The target was a nuclear transport factor 2 family protein from an unclassified Caulobacter.

Target sequence: MTLCLPEFIHRYFAAEAAGNSAELAATFAPDGAVRDEGRDIRGAAAIAAWIDAAKARYGNTTEPLRTFEAGGRIHVIARVTGNFPGSPIELDHRFTQSRLGITSLEIG

Starting nanobody (VHH), numbered sequentially along its chain: EVKLVESGGGLVQPGGSLRLSCAASGSISRLNVMGWYRQTPGKQRDLVADITSDGITRYGDSVKGRFTISRDNTKNTVYLQMNSLKPEDTAVYYCYGRLGYLYGYWGQGTQVTVSS

In silico complex, binder last:
Amino acid sequence: MTLCLPEFIHRYFAAEAAGNSAELAATFAPDGAVRDEGRDIRGAAAIAAWIDAAKARYGNTTEPLRTFEAGGRIHVIARVTGNFPGSPIELDHRFTQSRLGITSLEIG
Amino acid sequence: EVKLVESGGGLVQPGGSLRLSCAASGSISRLNVMGWYRQTPGKQRDLVADITSDGITRYGDSVKGRFTISRDNTKNTVYLQMNSLKPEDTAVYYCYGRLGYLYGYWGQGTQVTVSS
């Protein structure tokens, strides 16, 4: 059963699953950012480096499970599996988007 | 470096209550998520509860309605109030904190034993 996601968000998870950090970064709008550790990570190179660092450390894979809209965000609850204690873990991927791509992502 | 220190575990009779505390120390920003996992021998760690810095909570199905998680962001401390305890709640309870996407920290664990 395939979860129905907006195109850029679907591509985000497909690129993540394929290990293609450049394509993952390309799903973001030019002004898009990942919010992590209270900081904005902006630009394709920085976003690609962000996901590459996580995958290098944890070998993580991500499976979207369900989606809903709340608070002006698109929420995707996804199971993240990797080389960390307590794996697998369900994390809330909170997106905003525009016609140009993902404008923000915060995972919590 | 972040360290997580648990307290409040112990032995309690069925139907009893315990309150766990976990303080994060070190040169850190406020942790994005803090919470509790538990583990029995031979099993993976299971989510008990977690809470985001802005107060969004999650609970494991087996503890909903009995356990309450809260946090004090100024002290980087998370609390777990465990009521109506059952023998199946017996486990090592691990404090968990996550600063970034998957950059998480684990405490050493505290034993909770529910037995007559």
């Amino acid at each position: 059963m395939t979860l129905c996601l907006p195109e850029f968000i679907h591509r985000y998870f497909a690129a993540e699953a394929a290990g293609n950090s450049a394509e993952l970064a390309a799903t973001f709008a030019p002004d898009g950012a990942v919010r992590d550790e209270g900081r904005d990570i902006r630009g394709a190179a920085a976003i690609a480096a962000w996901i590459d660092a996580a995958k290098a450390r944890y070998g993580n894979t991500t499976e979207p499970l369900r989606t809903f809209e709340a608070g002006g965000r698109i929420h995707v609850i996804a199971r993240v599996t990797g080389n960390f204690p307590g794996s697998p873990i369900e994390l809330d991927h909170r997106f905003t988007q525009s016609r140009l791509g993902i404008t923000s992502l915060e995972i919590g | 470096e972040v360290k997580l220190v648990e307290s409040g575990g112990g032995l309690v009779q069925p139907g009893g209550s315990l309150r766990l505390s976990c303080a994060a120390s070190g040169s850190i920003s406020r942790l994005n998520v803090m919470g509790w996992y538990r583990q029995t021998p031979g099993k993976q760690r299971d989510l008990v509860a977690d809470i985001t810095s802005d107060g969004i909570t999650r609970y494991g199905d087996s503890v909903k309605g009995r356990f309450t998680i809260s946090r004090d962001n100024t002290k980087n401390t998370v609390y777990l109030q465990m009521n109506s305890l059952k023998p199946e709640d017996t486990a090592v309870y691990y404090c968990y904190g996550r600063l970034g996407y998957l950059y998480g920290y684990w405490g050493q664990g505290t034993q909770v034993t529910v037995s007559s």

None of these binders was made or assayed, and every structure and binding effect described here is a computed prediction.

## Round 1: Y96L/Y101N/L102R/G104M

The CDR3 substitutions Y96L/Y101N/L102R/G104M were predicted to impair binding relative to the starting design. Tyr101 had lain against the target's Trp50, Ala54, Leu91 and Ile107, its backbone hydrogen-bonded to Asp36, while Leu102 met the target's Tyr58, Asn60, Val80 and Phe84. Tyr96 had rested on target Ile89, and Gly104 grazed target Tyr58. The variant could not be placed reliably. Polar groups at two largely hydrophobic contacts were a plausible cause, although no substitution was isolated.

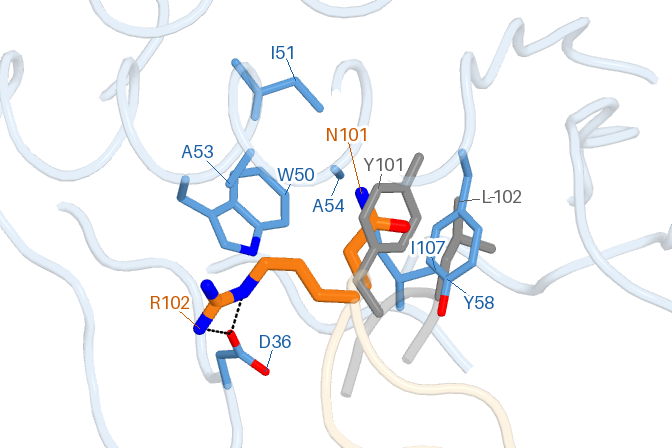
Y101N and L102R near target Asp36, Trp50, Ala54 and Tyr58, with old side chains gray, new ones orange and target residues blue. The close-ups each come from a single predicted structure, whose polar contacts are dashed; the text follows the consensus of the predictions, so the two can differ.

## Round 2: L102R

L102R alone also lowered predicted affinity. Leucine's packing against target Tyr58, Asn60, Val80 and Phe84 gave way to an uncertain binding mode. A guanidinium group is costly to remove from water, and this patch probably offered little in return.

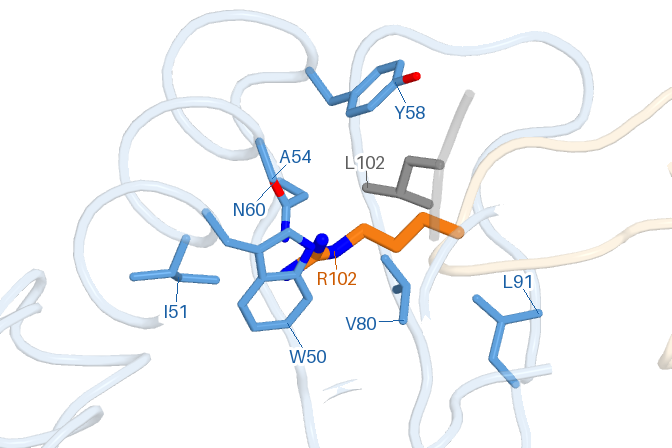
L102R among target Tyr58, Asn60, Val80 and Leu91.

## Round 3: R98N/L99F/Y101R/L102T

R98N/L99F/Y101R/L102T was a poorer predicted binder than the starting design. Arg98 had only brushed target Leu91, Ile107 and Gly108, and Leu99 had leaned on target Glu37, whereas Tyr101 and Leu102 covered a broad, mostly nonpolar surface. No dependable complex emerged. Charge at 101 and a small polar residue at 102 may have suited that surface badly, but the four effects could not be separated.

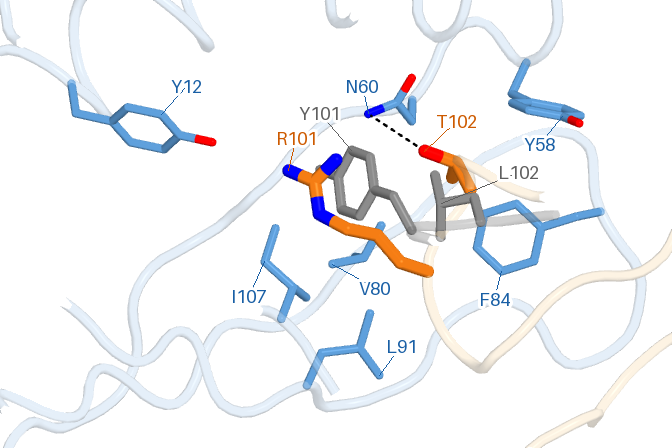
Y101R and L102T with target Tyr58, Phe84, Leu91 and Ile107.

## Round 4: L102H

Predicted affinity fell with L102H, and the starting design remained the incumbent. Where leucine had fitted against target Tyr58, Val80 and Phe84, histidine yielded no well-defined arrangement. Because histidine is polar but often neutral, the result suggested that the patch disfavored polarity or a flat ring even without a full charge.

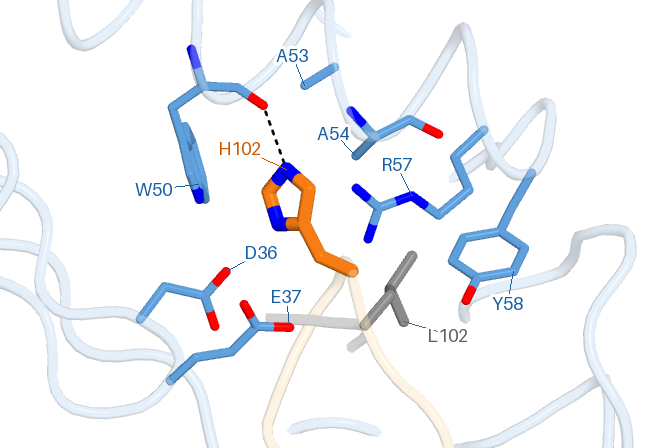
L102H beside target Trp50, Ala54, Arg57 and Tyr58.

## Round 5: I56L

I56L, in CDR2, was predicted to improve binding and was carried forward. Isoleucine had made no lasting contact, whereas leucine packed against target Arg94. Moving the branch point one carbon outward probably helped it reach the arginine, whose methylene groups offer nonpolar surface despite the charged tip.

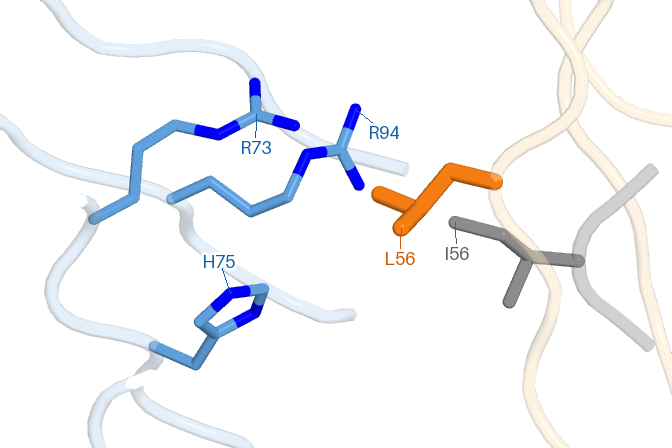
I56L with target Arg73, His75 and Arg94.

## Round 6: V33P/G100S/L102P/Y103R

With V33P/G100S/L102P/Y103R, predicted affinity rose, and all four joined I56L in the incumbent. Pro33 kept valine's contact with target Gly108, and Ser100 hydrogen-bonded to target Glu37, which glycine had scarcely reached. Pro102 retained leucine's contacts with target Tyr58, Asn60 and Phe84, but not Val80. Tyr103 had rested on target Arg57; Arg103 instead lay along target Tyr58, Phe84 and Pro85, although its charge sat close to that of Arg57.

Elsewhere, binder Asn32 gained a hydrogen bond to target Glu106, and binder Trp106 reached target Ile89. Binder Arg98 shifted its packing from Gly108 to Leu91, and Leu56 loosened from Arg94. The new contacts and the rigidity of proline may both have helped, but the gain belonged to the set as a whole.

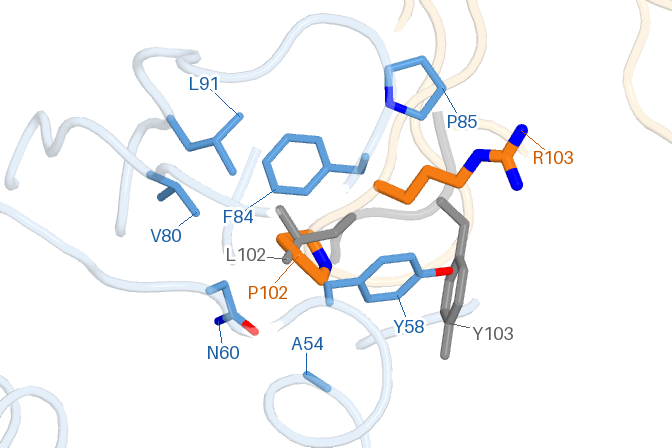
L102P and Y103R with target Tyr58, Asn60, Phe84 and Pro85.

## Round 7: L56T/L99G/S100G/Y101F

L56T/L99G/S100G/Y101F was predicted to impair binding severely. Phe101 preserved tyrosine's packing and backbone hydrogen bond and added target Val80, but without a hydroxyl it lost a hydrogen bond to target Asn60. Gly100 gave up the bond to target Glu37, while positions 56 and 99 had little contact to lose. Binder Tyr37 and Arg103 also parted from target Ile89 and Phe84, respectively. Lost hydrogen bonds and a loop slackened by adjacent glycines were both possible causes.

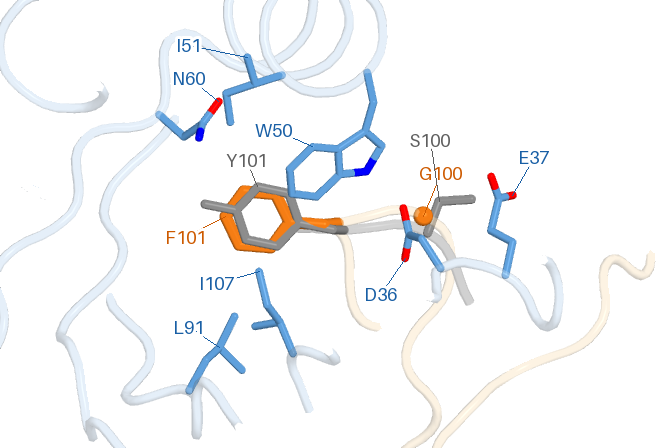
Y101F and S100G near target Asp36, Glu37, Trp50 and Asn60.

## Round 8: R98T

R98T made a much poorer predicted binder. In the incumbent, Arg98 formed a salt bridge with target Asp36, packed on Leu91 and hydrogen-bonded to the backbone of Ile107. Threonine merely grazed Leu91, and binder Arg103 lost its packing on target Phe84. The short, neutral side chain apparently could not span arginine's partners.

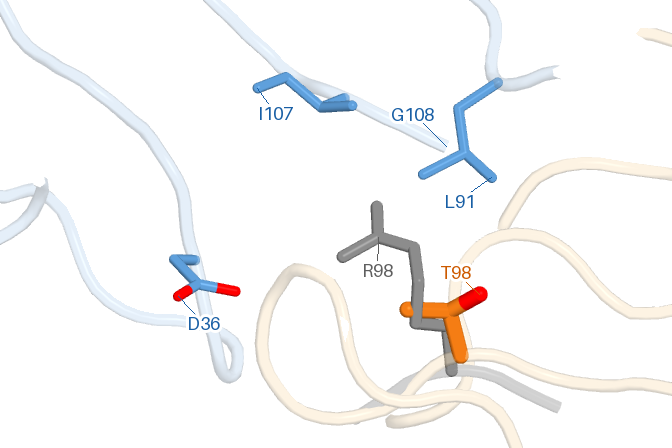
R98T with target Asp36, Leu91, Ile107 and Gly108.

## Round 9: Y101V

Predicted affinity fell sharply with Y101V. Tyrosine had linked the target's Trp50, Ala54, Leu91 and Ile107 while hydrogen-bonding to Asp36 and Asn60, and the valine variant found no convincing position. Valine was presumably too short to fill this site, and it had no hydroxyl for Asn60.

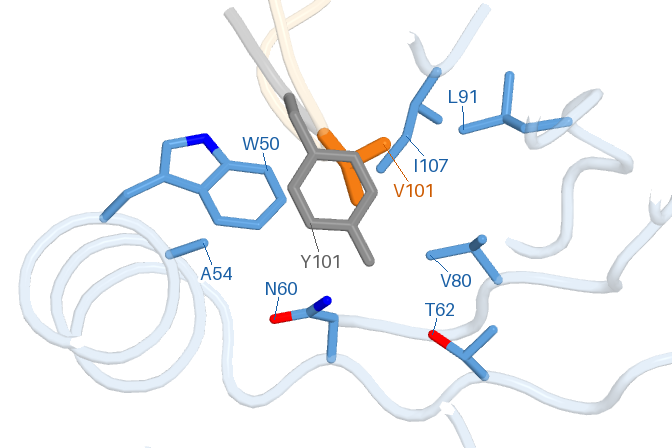
Y101V among target Trp50, Ala54, Asn60, Leu91 and Ile107.

## Round 10: P102A

P102A was predicted to impair binding greatly. Proline had sat against target Tyr58, Asn60 and Phe84; with alanine, the geometry of the complex became uncertain. Removing the ring reduced nonpolar surface and freed the backbone, and either could have accounted for the loss.

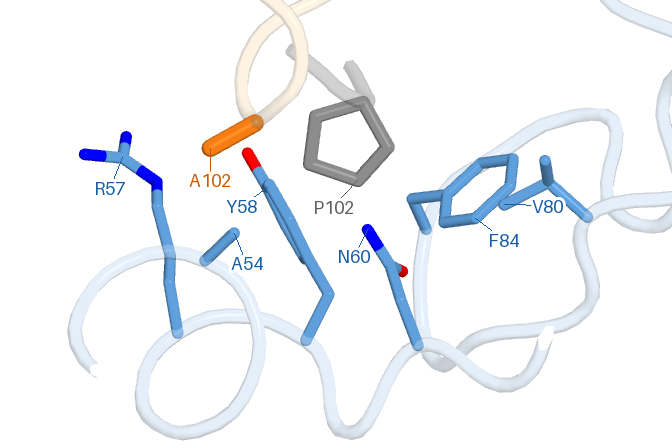
P102A beside target Tyr58, Asn60 and Phe84.

## Round 11: Y101I

The Y101I variant was a far poorer predicted binder than the incumbent. No reliable interface replaced tyrosine's contacts around target Trp50, Asn60 and Leu91. Isoleucine, a carbon larger than valine, likely still lacked the reach and flat face of the aromatic ring.

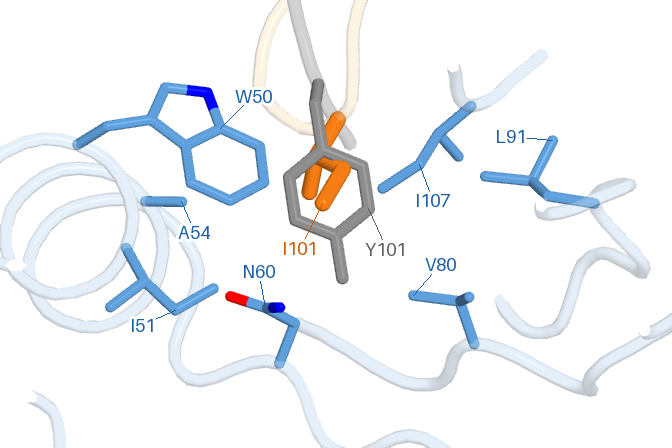
Y101I with target Trp50, Asn60, Leu91 and Ile107.

## Round 12: R58K

R58K, in CDR2, caused a large fall in predicted affinity. Arg58 had lightly touched target Ile77, Glu90, Leu91, Asp92 and Gly108, whereas lysine lay near the like charge of target Arg94. In the binder's framework, Tyr37 lost target Ile89, and Trp106 lost its packing and hydrogen bond with target Pro85. Repulsion and a shift in docking may have made this conservative exchange costly.

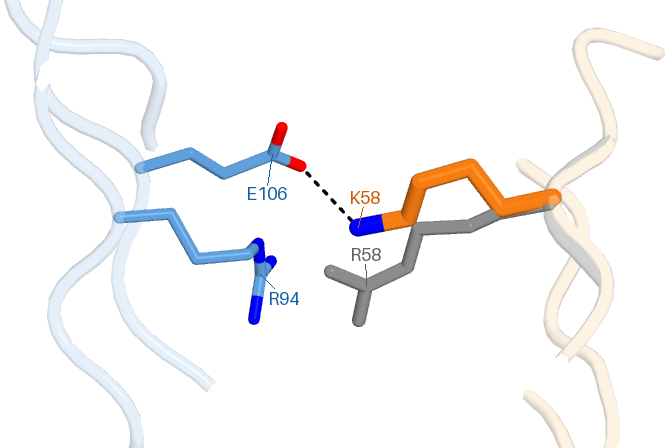
R58K near target Arg94 and Glu106, with the old binder superimposed on the new pose.

## Round 13: R58S

R58S was also predicted to impair binding strongly. With serine in place of the arginine that had skirted target Glu90 and Asp92, the binder had no trustworthy placement. Such light contacts did not fully explain the loss, but together with the lysine result it suggested a need for arginine's length and guanidinium group.

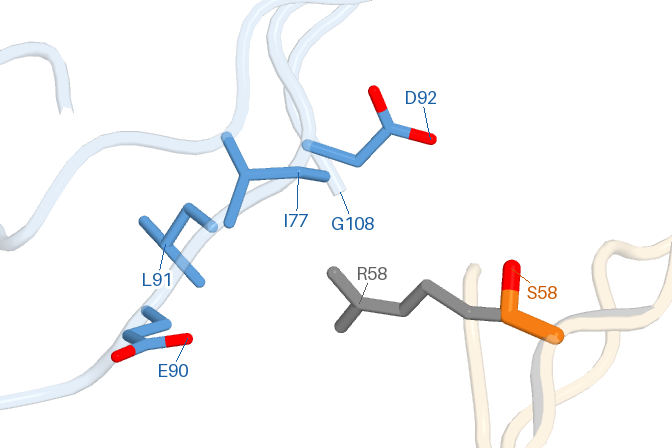
R58S near target Ile77, Glu90 and Asp92, with the variant superimposed on the earlier design's pose.

## Round 14: Y96R

Y96R left predicted affinity essentially unchanged, and the incumbent kept its tyrosine. Arginine packed on target Ile89 as the ring had, perhaps through its aliphatic stem. Binder Arg30 gained contact with target Gly38, while binder Arg98 lost its packing on target Leu91.

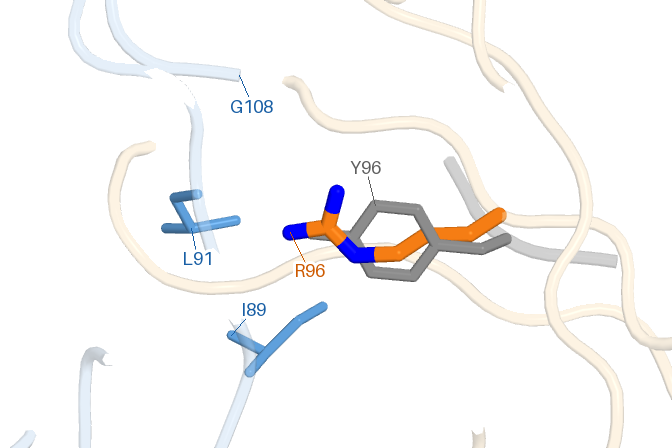
Y96R with target Ile89, Leu91 and Gly108.

## Round 15: P102K

Predicted affinity dropped steeply with P102K. Proline's fit against target Tyr58, Asn60 and Phe84 was succeeded by no clear binding mode. As with arginine earlier, a long, charged side chain seemed ill matched to this largely nonpolar patch.

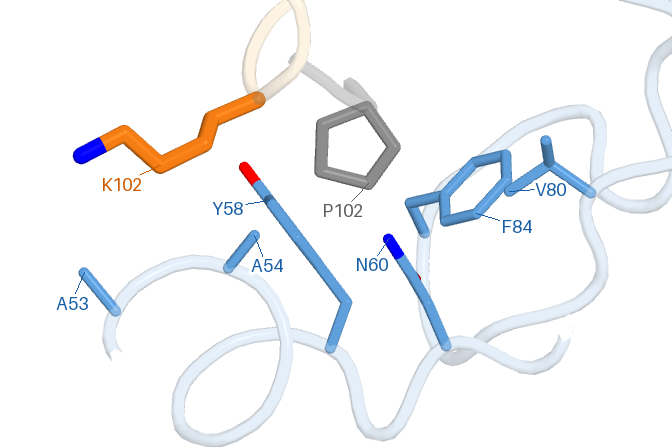
P102K among target Tyr58, Asn60, Val80 and Phe84.

## Round 16: Y101L

Y101L produced a much poorer predicted binder. Without tyrosine's packing around target Trp50 and its bond to Asn60, the complex could not be modelled with confidence. Leucine lacks the beta branch of valine and isoleucine yet shared their fate, which implied that the site needed an aromatic ring, possibly with its hydroxyl.

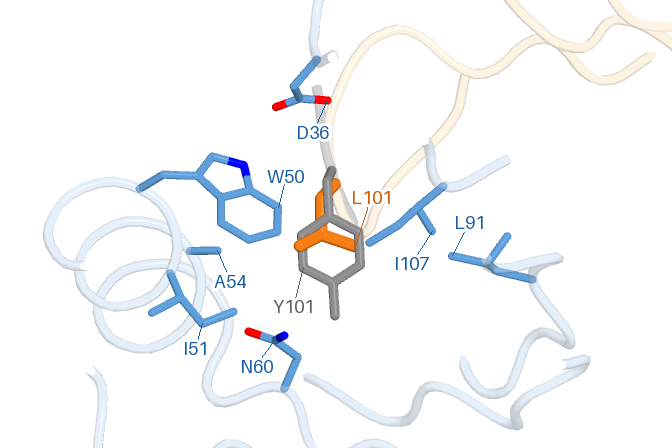
Y101L near target Asp36, Trp50, Asn60 and Ile107.

## Round 17: T52S

T52S was predicted to improve binding, and the variant became the incumbent. Threonine and serine both made only glancing contact with target Arg94, but neighboring binder Leu56 regained its packing there. Against this, binder Asp54 approached the like charge of target Glu106, Arg98 lost its packing on target Leu91, and Ser100 lost its hydrogen bond to target Glu37. Removing a methyl group may have let CDR2 settle, though the contacts did not clearly explain the gain.

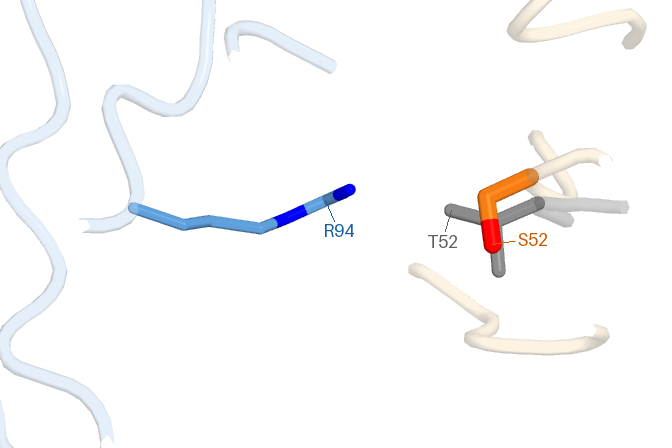
T52S beside target Arg94.

## Round 18: L99G

L99G lowered predicted affinity. Both leucine and glycine lay at the fringe of target Asp36 and Glu37, so direct contact explained little. Binder Arg98 gained a salt bridge to Asp36, while binder Arg103 came away from target Phe84. Glycine may have made CDR3 more flexible and thus costlier to order.

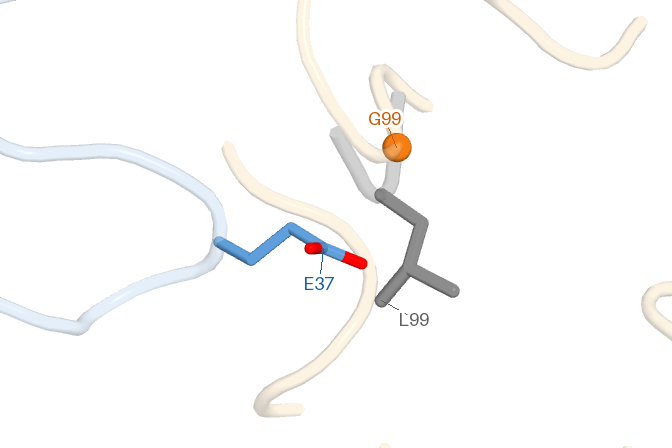
L99G beside target Glu37.

## Round 19: N32I/D54T/P102I/R103K

N32I/D54T/P102I/R103K was a far poorer predicted binder than the incumbent. Thr54 removed a like-charge pairing with target Glu106, but Ile32 forfeited the hydrogen bond to that residue. Ile102 kept proline's partners, whereas Lys103 only skimmed target Tyr58, where arginine had covered Tyr58, Phe84 and Pro85. Binder Tyr101 lost target Leu91, and binder Arg30 gained packing on target Glu37. The losses at 32 and 103 were plausible causes, though neither was isolated.

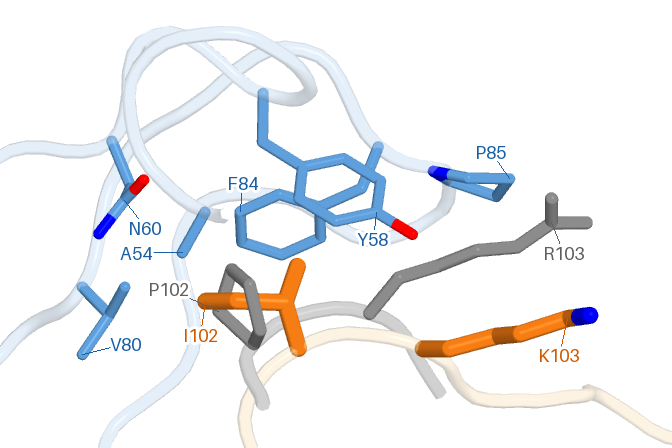
P102I and R103K with target Tyr58, Asn60, Phe84 and Pro85.

## The final design and the target's preferences

The best design was the incumbent from round 17, which carried V33P/T52S/I56L/G100S/L102P/Y103R. It was a far better predicted binder than the starting nanobody, and its interface was modelled with confidence.

Final sequence: EVKLVESGGGLVQPGGSLRLSCAASGSISRLNPMGWYRQTPGKQRDLVADISSDGLTRYGDSVKGRFTISRDNTKNTVYLQMNSLKPEDTAVYYCYGRLSYPRGYWGQGTQVTVSS

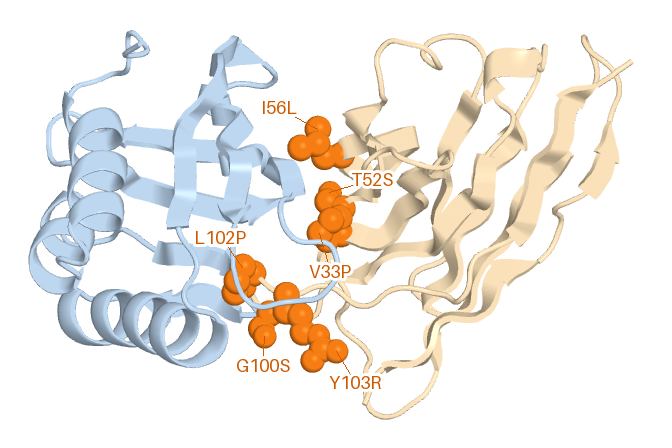
The whole final complex, with the target pale blue, the binder pale orange and the side chains that differ from the start as orange spheres.

The predictions favored an interface centered on CDR3. Binder position 101 called for tyrosine, which packed among target Trp50, Ala54, Leu91 and Ile107 and hydrogen-bonded to Asn60 and, through its backbone, Asp36. Position 102 suited a nonpolar residue larger than alanine, such as proline or the original leucine, against target Tyr58 and Phe84. Arginine was preferred at 58 and 98, where it bonded in the final model to the target backbone at Glu90 and Ile107, respectively.

Around this core, the predictions favored leucine at 56 and serine at 52, both near target Arg94. Support for binder Asn32, Pro33, Ser100 and Arg103 came only from combined substitutions. Framework Tyr37 and Trp106 both met target Ile89 but were never varied, while position 96 accepted either tyrosine or arginine against the same residue.

The predictions argued against aliphatic residues at 101, polar, charged or very small ones at 102, glycine at 99, and shorter replacements for Arg58 or Arg98. Keeping hydrophobicity at 101 or positive charge at 58 was not enough to preserve predicted affinity, probably because these sites also depended on side-chain shape and hydrogen bonding.